A methionine at the end of a target helix is the landmark of this site: three side chains of the starting binder rest on it. Nearby lie more methionines and an acidic edge. The target is a peroxiredoxin family protein from Clostridiales Family XVII. Incertae Sedis, and its partner is a helical minibinder of 64 residues.

Target sequence: MNLMVLSGDYSKIHAAAMVTMVAGSLGQTVDIFVSMEALPAFHKDPAVRETIAKGPVAKDVIEKAHGDYLELFEQAKDMGDVHLYACSLVADVKEWSLADLSPLFDDMMGVTGFLGKASEGSALTF

Starting binder: SEKRIYRAFQILALSGMSPEQLVEVYRRLRRRNKGKNRKDVEQAFRQFLRQAGYSEEEIEKIIA

Here is the predicted structure of the unmutated complex.
């Protein structure tokens, strides 16, 4: 399964984490490319992460949480074969390295590199 | 850790996984892990089944 996580939107990133959790737990390899407005959501600095959009449903989910999306991705990596990749182009533009980003990331790469790693199965965009 | 794995089973149940799917997840996760990590997986799933209302007899049949 291959995910592109592009939106700086809490609800979409949370949905990506849930799909990853289920697919990984059922034995699918999940490869995830995080780019564009979604990349700040995976910064180590909470102030950078707080810049993403939160609608009223996202606010309710946060309040009643079974964990935020970062915790869900950590759990998914525990449950299955889950790999996260940070877009190198966007990171370069922002002047971020892997050291500035969540330890969830297995590497940085560009779209060409991600397409070369793309596994068989479903492709979903968030 | 056992706590993270327990919460993962809770989340998978809330996502709509059937009892049969959850057992499949448990068996796959158990095979994937060794030593202390395998014990943590077993203990987490036992705790999950207890909280879901399974008897100890039912749990032993499932885990076996």
């Amino acid at each position: 399964m291959n995910l592109m996580v592009l939106s700086g939107d809490y609800s979409k990133i949370h949905a990506a984490a849930m799909v990853t959790m289920v697919a990984g737990s059922l034995g699918q390899t999940v490869d995830i490319f995080v780019s564009m407005e979604a990349l700040p959501a995976f910064h180590k600095d909470p102030a950078v992460r707080e810049t993403i959009a939160k609608g009223p449903v996202a606010k309710d989910v946060i309040e009643k949480a079974h964990g935020d999306y970062l915790e869900l991705f950590e759990q998914a990596k525990d449950m299955g074969d889950v790999h996260l990749y940070a877009c190198s182009l966007v990171a370069d533009v922002k002047e971020w390295s892997l050291a500035d980003l969540s330890p969830l990331f297995d590497d940085m790469m560009g779209v060409t590199g991600f397409l070369g790693k793309a596994s068989e199965g479903s492709a979903l965009t968030f | 850790s056992e706590k993270r794995i327990y919460r993962a089973f809770q989340i998978l149940a809330l996502s709509g996984m059937s009892p049969e799917q959850l057992v499949e997840v448990y068996r796959r996760l158990r095979r994937r892990n060794k030593g202390k990590n395998r014990k943590d997986v077993e203990q987490a799933f036992r705790q999950f089944l207890r909280q879901a209302g399974y008897s100890e007899e039912e749990i032993e049949k499932i885990i076996a």

All structures and binding effects here are inferred by computation, not observed. Each variant carries binder mutations and is compared with its parent, the best design so far.

## Variant 1

Problem: Binder L29, in helix 2, rests on that methionine, target M79. Is the L29V variant predicted to bind less or more avidly than the parent?

Solution: About equally avidly, so the parent stays. Valine still reaches M79, which suggests that a shorter hydrophobic side chain suffices for this contact.

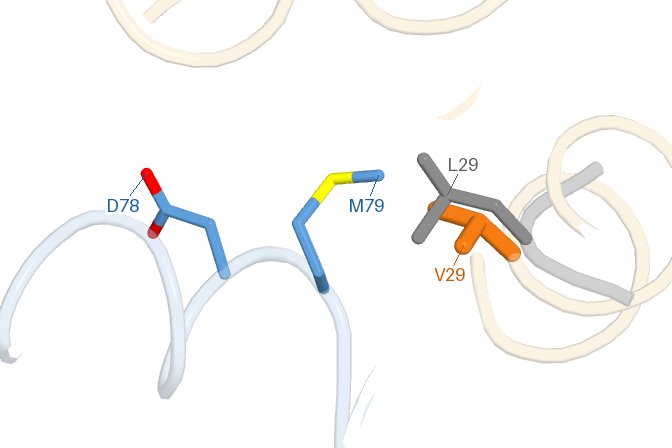
L29V beside target D78 and M79, with the old side chain gray, the new one orange and target residues blue. In every panel, a dashed line is a polar contact in that particular model; a bond that most other predictions lack is treated as absent in the text.

## Variant 2

Problem: Binder loop residue M17 covers target V22 and L26, while V41 in helix 3 has no lasting target contact. Gain, loss or no change from M17L with V41I?

Solution: No real change is predicted, and neither is kept. L17 holds only target L26, I41 stays uninvolved, and binder I11 leaves target L72. These packing losses seem tolerable.

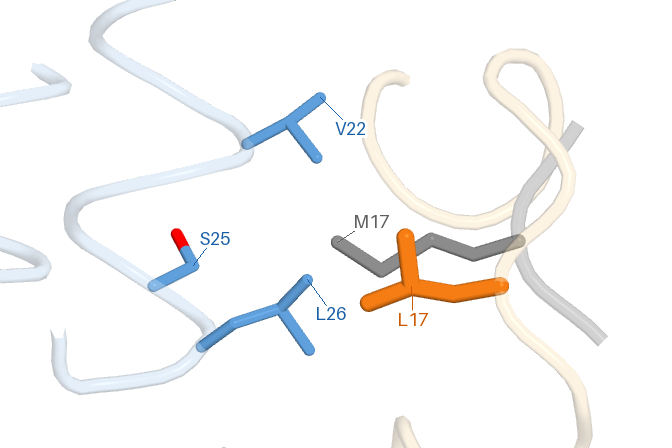
M17L beside target V22, S25 and L26.

## Variant 3

Problem: In binder helix 1, R4 forms salt bridges with target E74 and D78, and S15 grazes target M18 and V22. Binder L29 meets target M79. Assess whether R4Y, S15D and L29H together damage binding.

Solution: They don't; predicted binding is stable, and the parent stays. Y4 lies against target E74 and hydrogen-bonds with Q75, D15 meets target M18, and H29 keeps M79. The new contacts may offset the lost salt bridges.

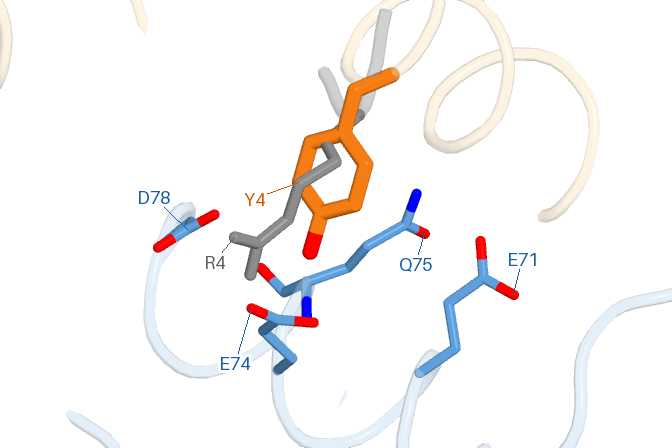
R4Y beside target E71, E74, Q75 and D78.

## Variant 4

Problem: In helix 1, binder A8 touches target M79, and L12 sits against target M21, V22 and S25. Is A8G with L12M neutral for binding?

Solution: No, it is predicted to be highly detrimental and is dropped. No reliable bound arrangement emerges. Glycine may loosen the helix, or methionine may fit poorly, but their effects cannot be separated.

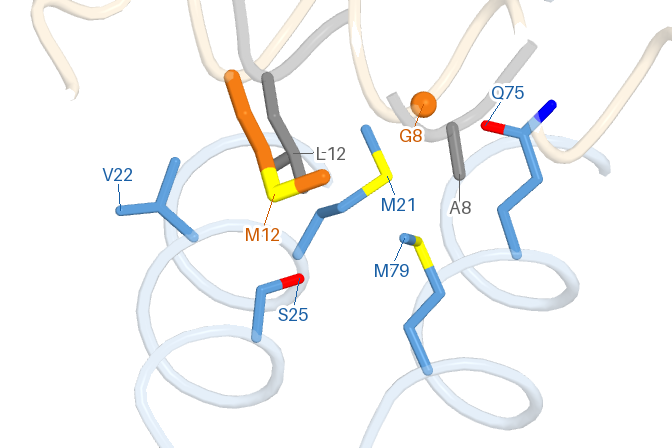
L12M and A8G beside target M21, V22, S25, Q75 and M79.

## Variant 5

Problem: Binder R4 pairs with target E74 and D78. Would you expect R4K to destabilise the complex?

Solution: No, predicted stability stays about the same, and R4 remains. Lysine keeps both salt bridges and touches target Q75, so either positive side chain appears to serve here.

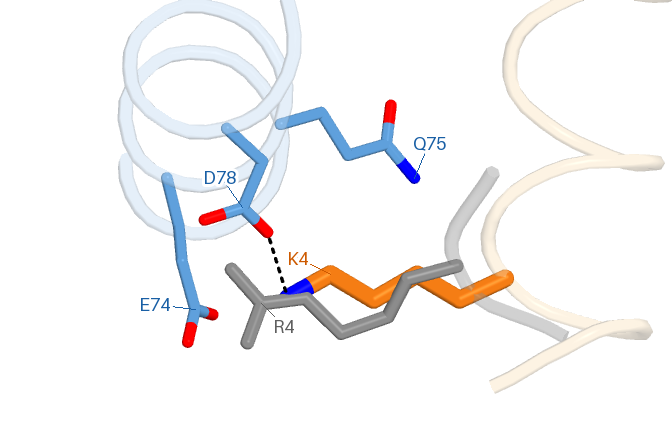
R4K beside target E74, Q75 and D78.

## Variant 6

Problem: Binder I11, in helix 1, contacts target M18, M21 and L72. Binder S15 skims target M18 and V22, and M17 covers target V22 and L26. With I11F, S15A and M17L, is modelled binding less or more avid?

Solution: More avid, and this variant becomes the parent. F11 meets the same three residues, A15 and L17 make only glancing contacts, and binder R7 gains a salt bridge to target E71. The aromatic ring may fill the hydrophobic patch better, though no variant isolates it.

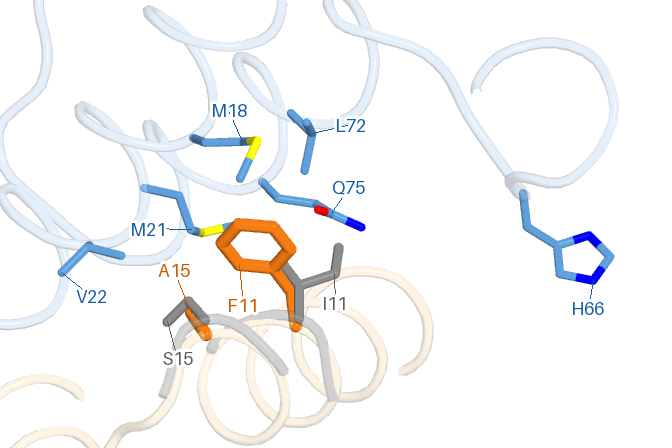
I11F and S15A beside target M18, M21, V22, H66, L72 and Q75.

## Variant 7

Problem: Binder R4 now lies along target E74 and Q75 and pairs with D78, while binder L17 brushes target V22 and L26. Gain, loss or no change from R4K with L17Y?

Solution: A large predicted loss, so the parent stays. The binder cannot be placed with confidence. Since R4K alone is tolerated earlier, the bulky tyrosine is the likelier, but unproven, cause.

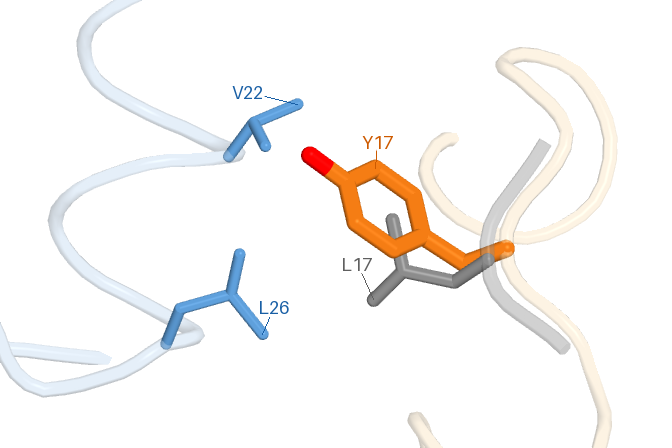
L17Y, laid onto the parent's pose, beside target V22 and L26.

## Variant 8

Problem: Binder R4 pairs with target D78, L29 rests on target M79, and N37 in helix 3 has no stable target contact. Assess whether R4K, L29Y and N37P together damage binding.

Solution: They do; predicted binding suffers, and the set is dropped. K4 makes a backbone hydrogen bond to target Q75 but no salt bridge, and Y29 only grazes target D78 and M79. Binder R38 now pairs with D78. Proline may disturb helix 3, but no single mutation can be blamed.

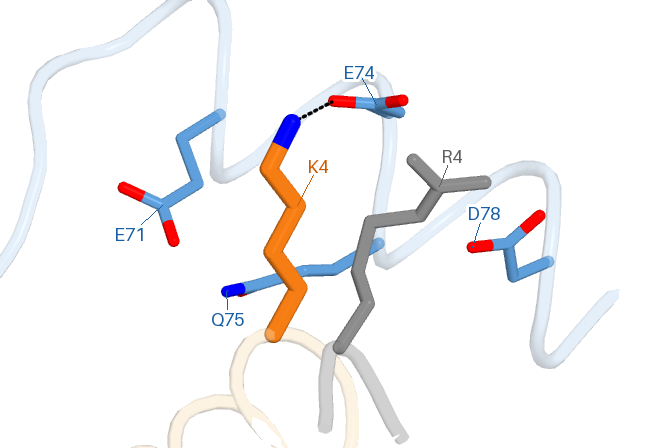
R4K beside target E71, E74, Q75 and D78.

## Variant 9

Problem: Binder A8 nestles against target M21 and M79. Is A8R a neutral change?

Solution: No, it is computed to be severely detrimental, and alanine stays. No dependable complex emerges, probably because a long, charged side chain fits badly between two methionines.

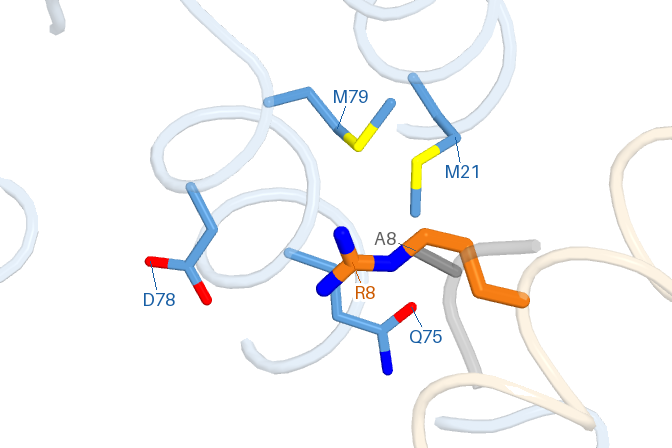
A8R beside target M21, Q75, D78 and M79.

## Variant 10

Problem: Binder V25, in helix 2, sits against target S25. Would you expect V25M to destabilise the complex?

Solution: Yes, the prediction is strong destabilisation, so valine stays. The binder's placement becomes uncertain. The helices may approach too closely here to admit a longer side chain.

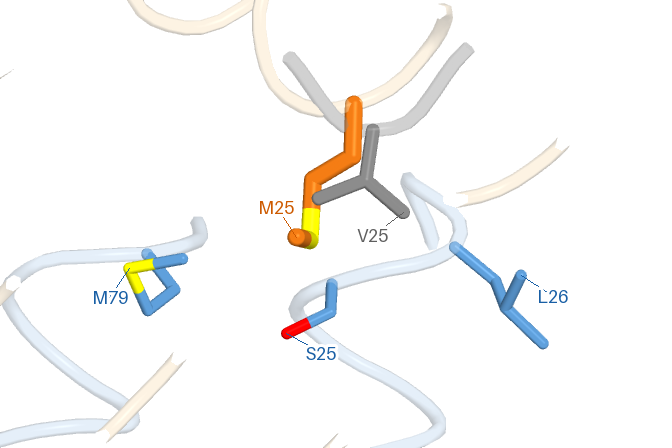
V25M beside target S25, L26 and M79.

## Variant 11

Problem: Binder L29 leans on target M79. Is a variant with L29Y alone expected to bind less or more avidly?

Solution: More avidly, and it becomes the parent. Y29 lies against target D78 and M79 and hydrogen-bonds to Q75 and D78. Tyrosine plausibly suits this border between greasy and polar surfaces. Its different showing in variant 8 points to the accompanying mutations there.

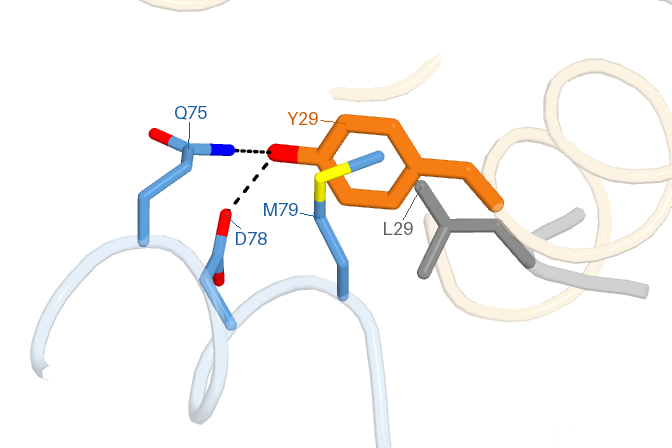
L29Y beside target Q75, D78 and M79.

## Variant 12

Problem: Binder A8 now touches target Q75, while binder L14 (helix 1) and E57 (helix 4) lack steady target contacts. Gain, loss or no change from A8I, L14D and E57D?

Solution: Essentially no change is predicted, and the parent stays. I8 adds target M21 and M79, but binder Y29 loses its hydrogen bond to Q75. Neither aspartate engages the target. Opposing effects may cancel.

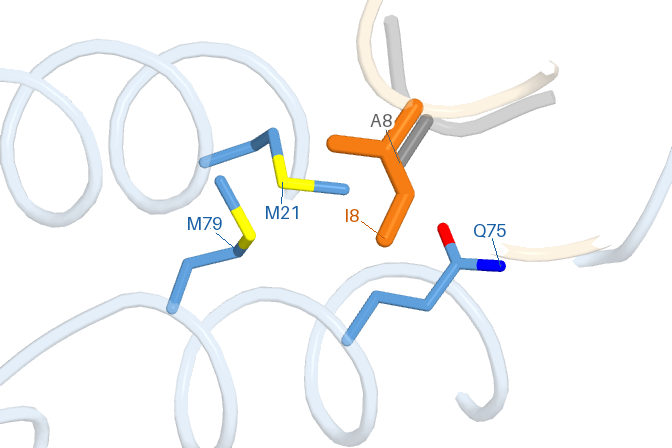
A8I beside target M21, Q75 and M79.

## Variant 13

Problem: Binder A8 contacts target Q75, whereas binder E2 (helix 1) and P19 (helix 2) have no regular target partner. Assess whether E2S, A8I and P19K together damage binding.

Solution: They do; modelled binding suffers, and none is kept. I8 touches target Q75 and M79. Binder Y29 again loses its bond to Q75, F11 leaves target L72, and V25 leaves target L26, suggesting a shifted fit.

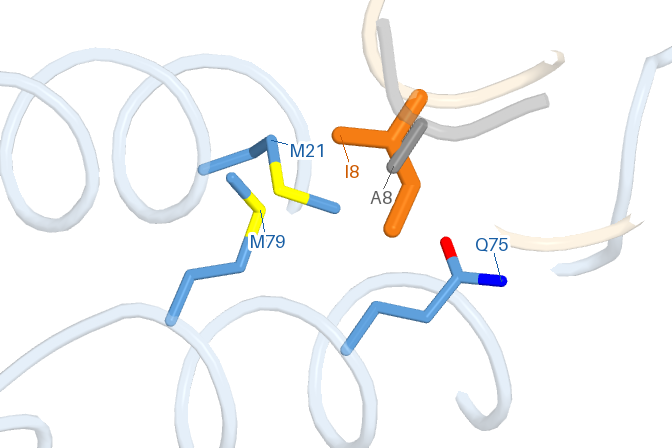
A8I with target M21, Q75 and M79.

## Variant 14

Problem: Binder A8 meets target Q75, while binder Q10 (helix 1) and Q51 (helix 3) make no lasting contact. Is the combination of A8I, Q10L and Q51E neutral?

Solution: No, it is predicted to be detrimental and is dropped. Of the three, only I8 engages the target, at M21, Q75 and M79. The bond from binder Y29 to Q75 disappears again, casting suspicion on the shared mutation.

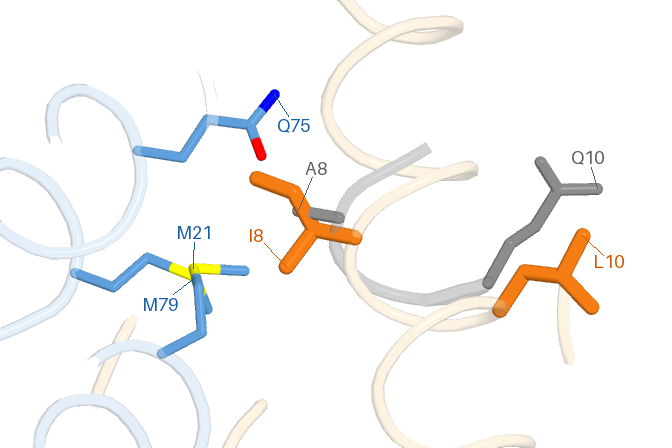
A8I and Q10L with target M21, Q75 and M79.

## Variant 15

Problem: Binder A8 rests on target Q75. Would you expect A8I alone to destabilise the complex?

Solution: Yes, the modelled complex is destabilised, so alanine stays. I8 adds target M79 but costs binder Y29 its bond to Q75, probably through crowding. This suggests that L14D or E57D compensates in variant 12.

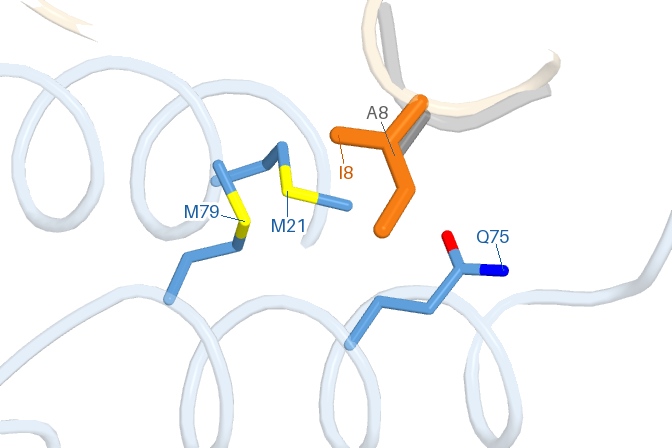
A8I near target M21, Q75 and M79.

## Variant 16

Problem: Neither binder L14 nor the terminal A64 steadily touches the target. With L14D and A64Q, is predicted binding less or more avid?

Solution: More avid, and both pass into the new parent. Binder R28 gains a hydrogen bond to the backbone of target L26, but neither new residue engages the target, so the contacts do not readily explain the improvement.

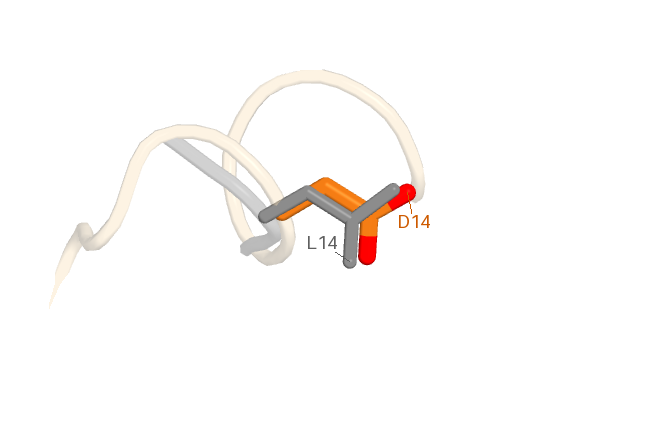
L14D, with no target residue near enough to draw.

## Variant 17

Problem: Binder K61, in helix 4, has no persistent target contact. Gain, loss or no change from K61Q?

Solution: No appreciable change is predicted, and K61 remains. Q61 is likewise uninvolved. Binder R28 loses its bond to target L26, which suggests that this bond matters little.

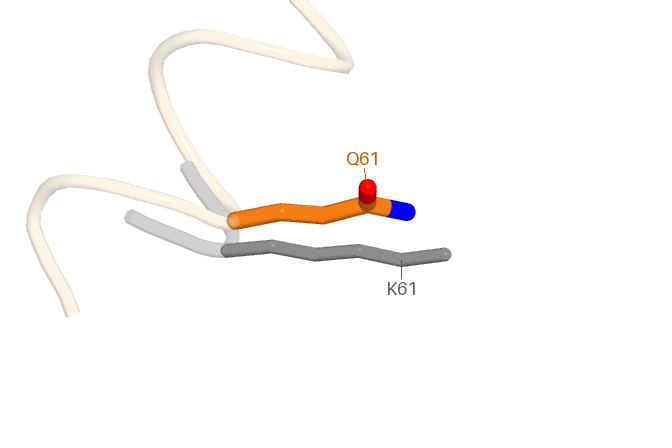
K61Q, with no target residue close enough to show.

## Variant 18

Problem: Binder Q21, in helix 2, just brushes target L26. Assess whether Q21Y damages binding.

Solution: It does; predicted binding suffers greatly, and glutamine stays. Y21 settles against L26, and binder R28 loses its bond to that residue's backbone. Variant 17 loses the same bond harmlessly, so the contacts leave this drop unexplained.

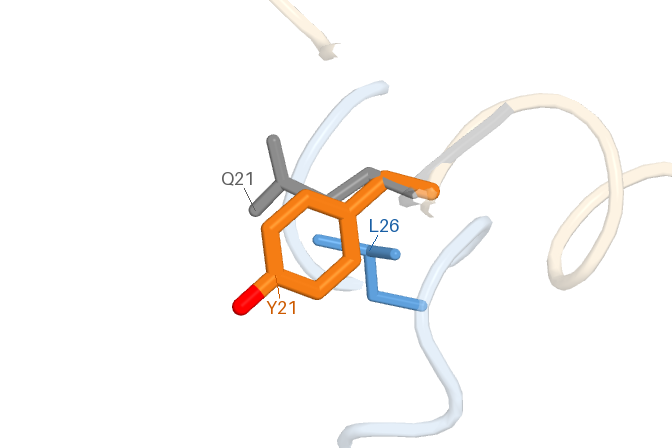
Q21Y beside target L26.

## Variant 19

Problem: Binder V25 touches target S25 and L26, while binder Y29 covers target D78 and M79 and hydrogen-bonds to Q75 and D78. Is V25T with Y29F neutral?

Solution: No, it is predicted to be strongly detrimental and is dropped. F29 keeps the packing but, lacking a hydroxyl, loses both hydrogen bonds. T25 bonds to the backbone of target S25 but gives up L26. Either change could contribute.

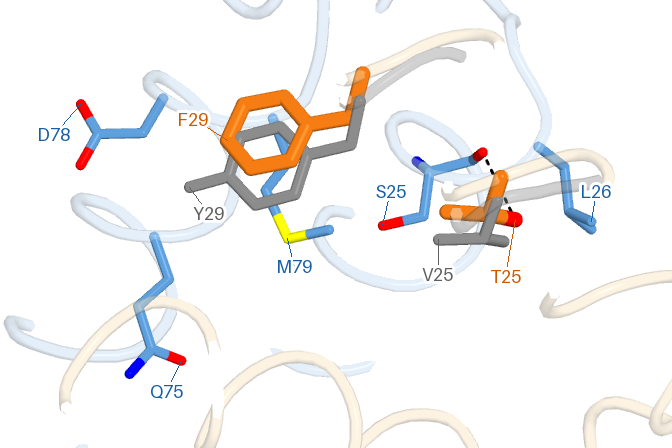
Y29F and V25T beside target S25, L26, Q75, D78 and M79.

## The resulting design

The best design overall is variant 16, predicted to bind far better than the start, with a confidently modelled interface. It carries I11F, L14D, S15A, M17L, L29Y and A64Q.

Final binder: SEKRIYRAFQFLADAGLSPEQLVEVYRRYRRRNKGKNRKDVEQAFRQFLRQAGYSEEEIEKIIQ

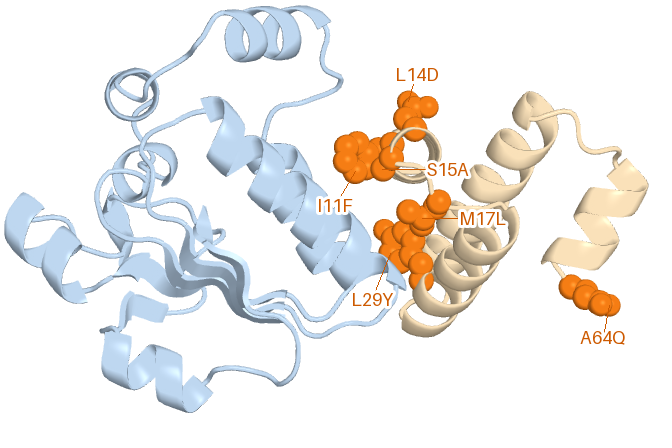
The final complex, with the target pale blue, the binder pale orange and side chains that differ from the start as orange spheres.

## What this target wants

The predictions favor a hydrophobic centre carried by the binder's first two helices and their connecting loop. Aromatic F11 covers target M18, M21 and L72, while aliphatic L12, L17 and V25 cover the target helix from M21 to L26.

Around this centre they favor polar partners. Binder Y29 both rests on target M79 and hydrogen-bonds to Q75 and D78. Binder R32 bonds to the target backbone from D78 to G80, and R28 lies over target L26 and G27. Binder position 4 is more forgiving, with arginine or lysine suiting the acidic edge.

The predictions also favor keeping binder positions 8 and 25 small, as alanine and valine. They argue against arginine or isoleucine at 8, methionine at 25 and tyrosine at 21, and against the pairs A8G with L12M, R4K with L17Y, and V25T with Y29F. A larger side chain that touches more of this target does not necessarily improve predicted binding.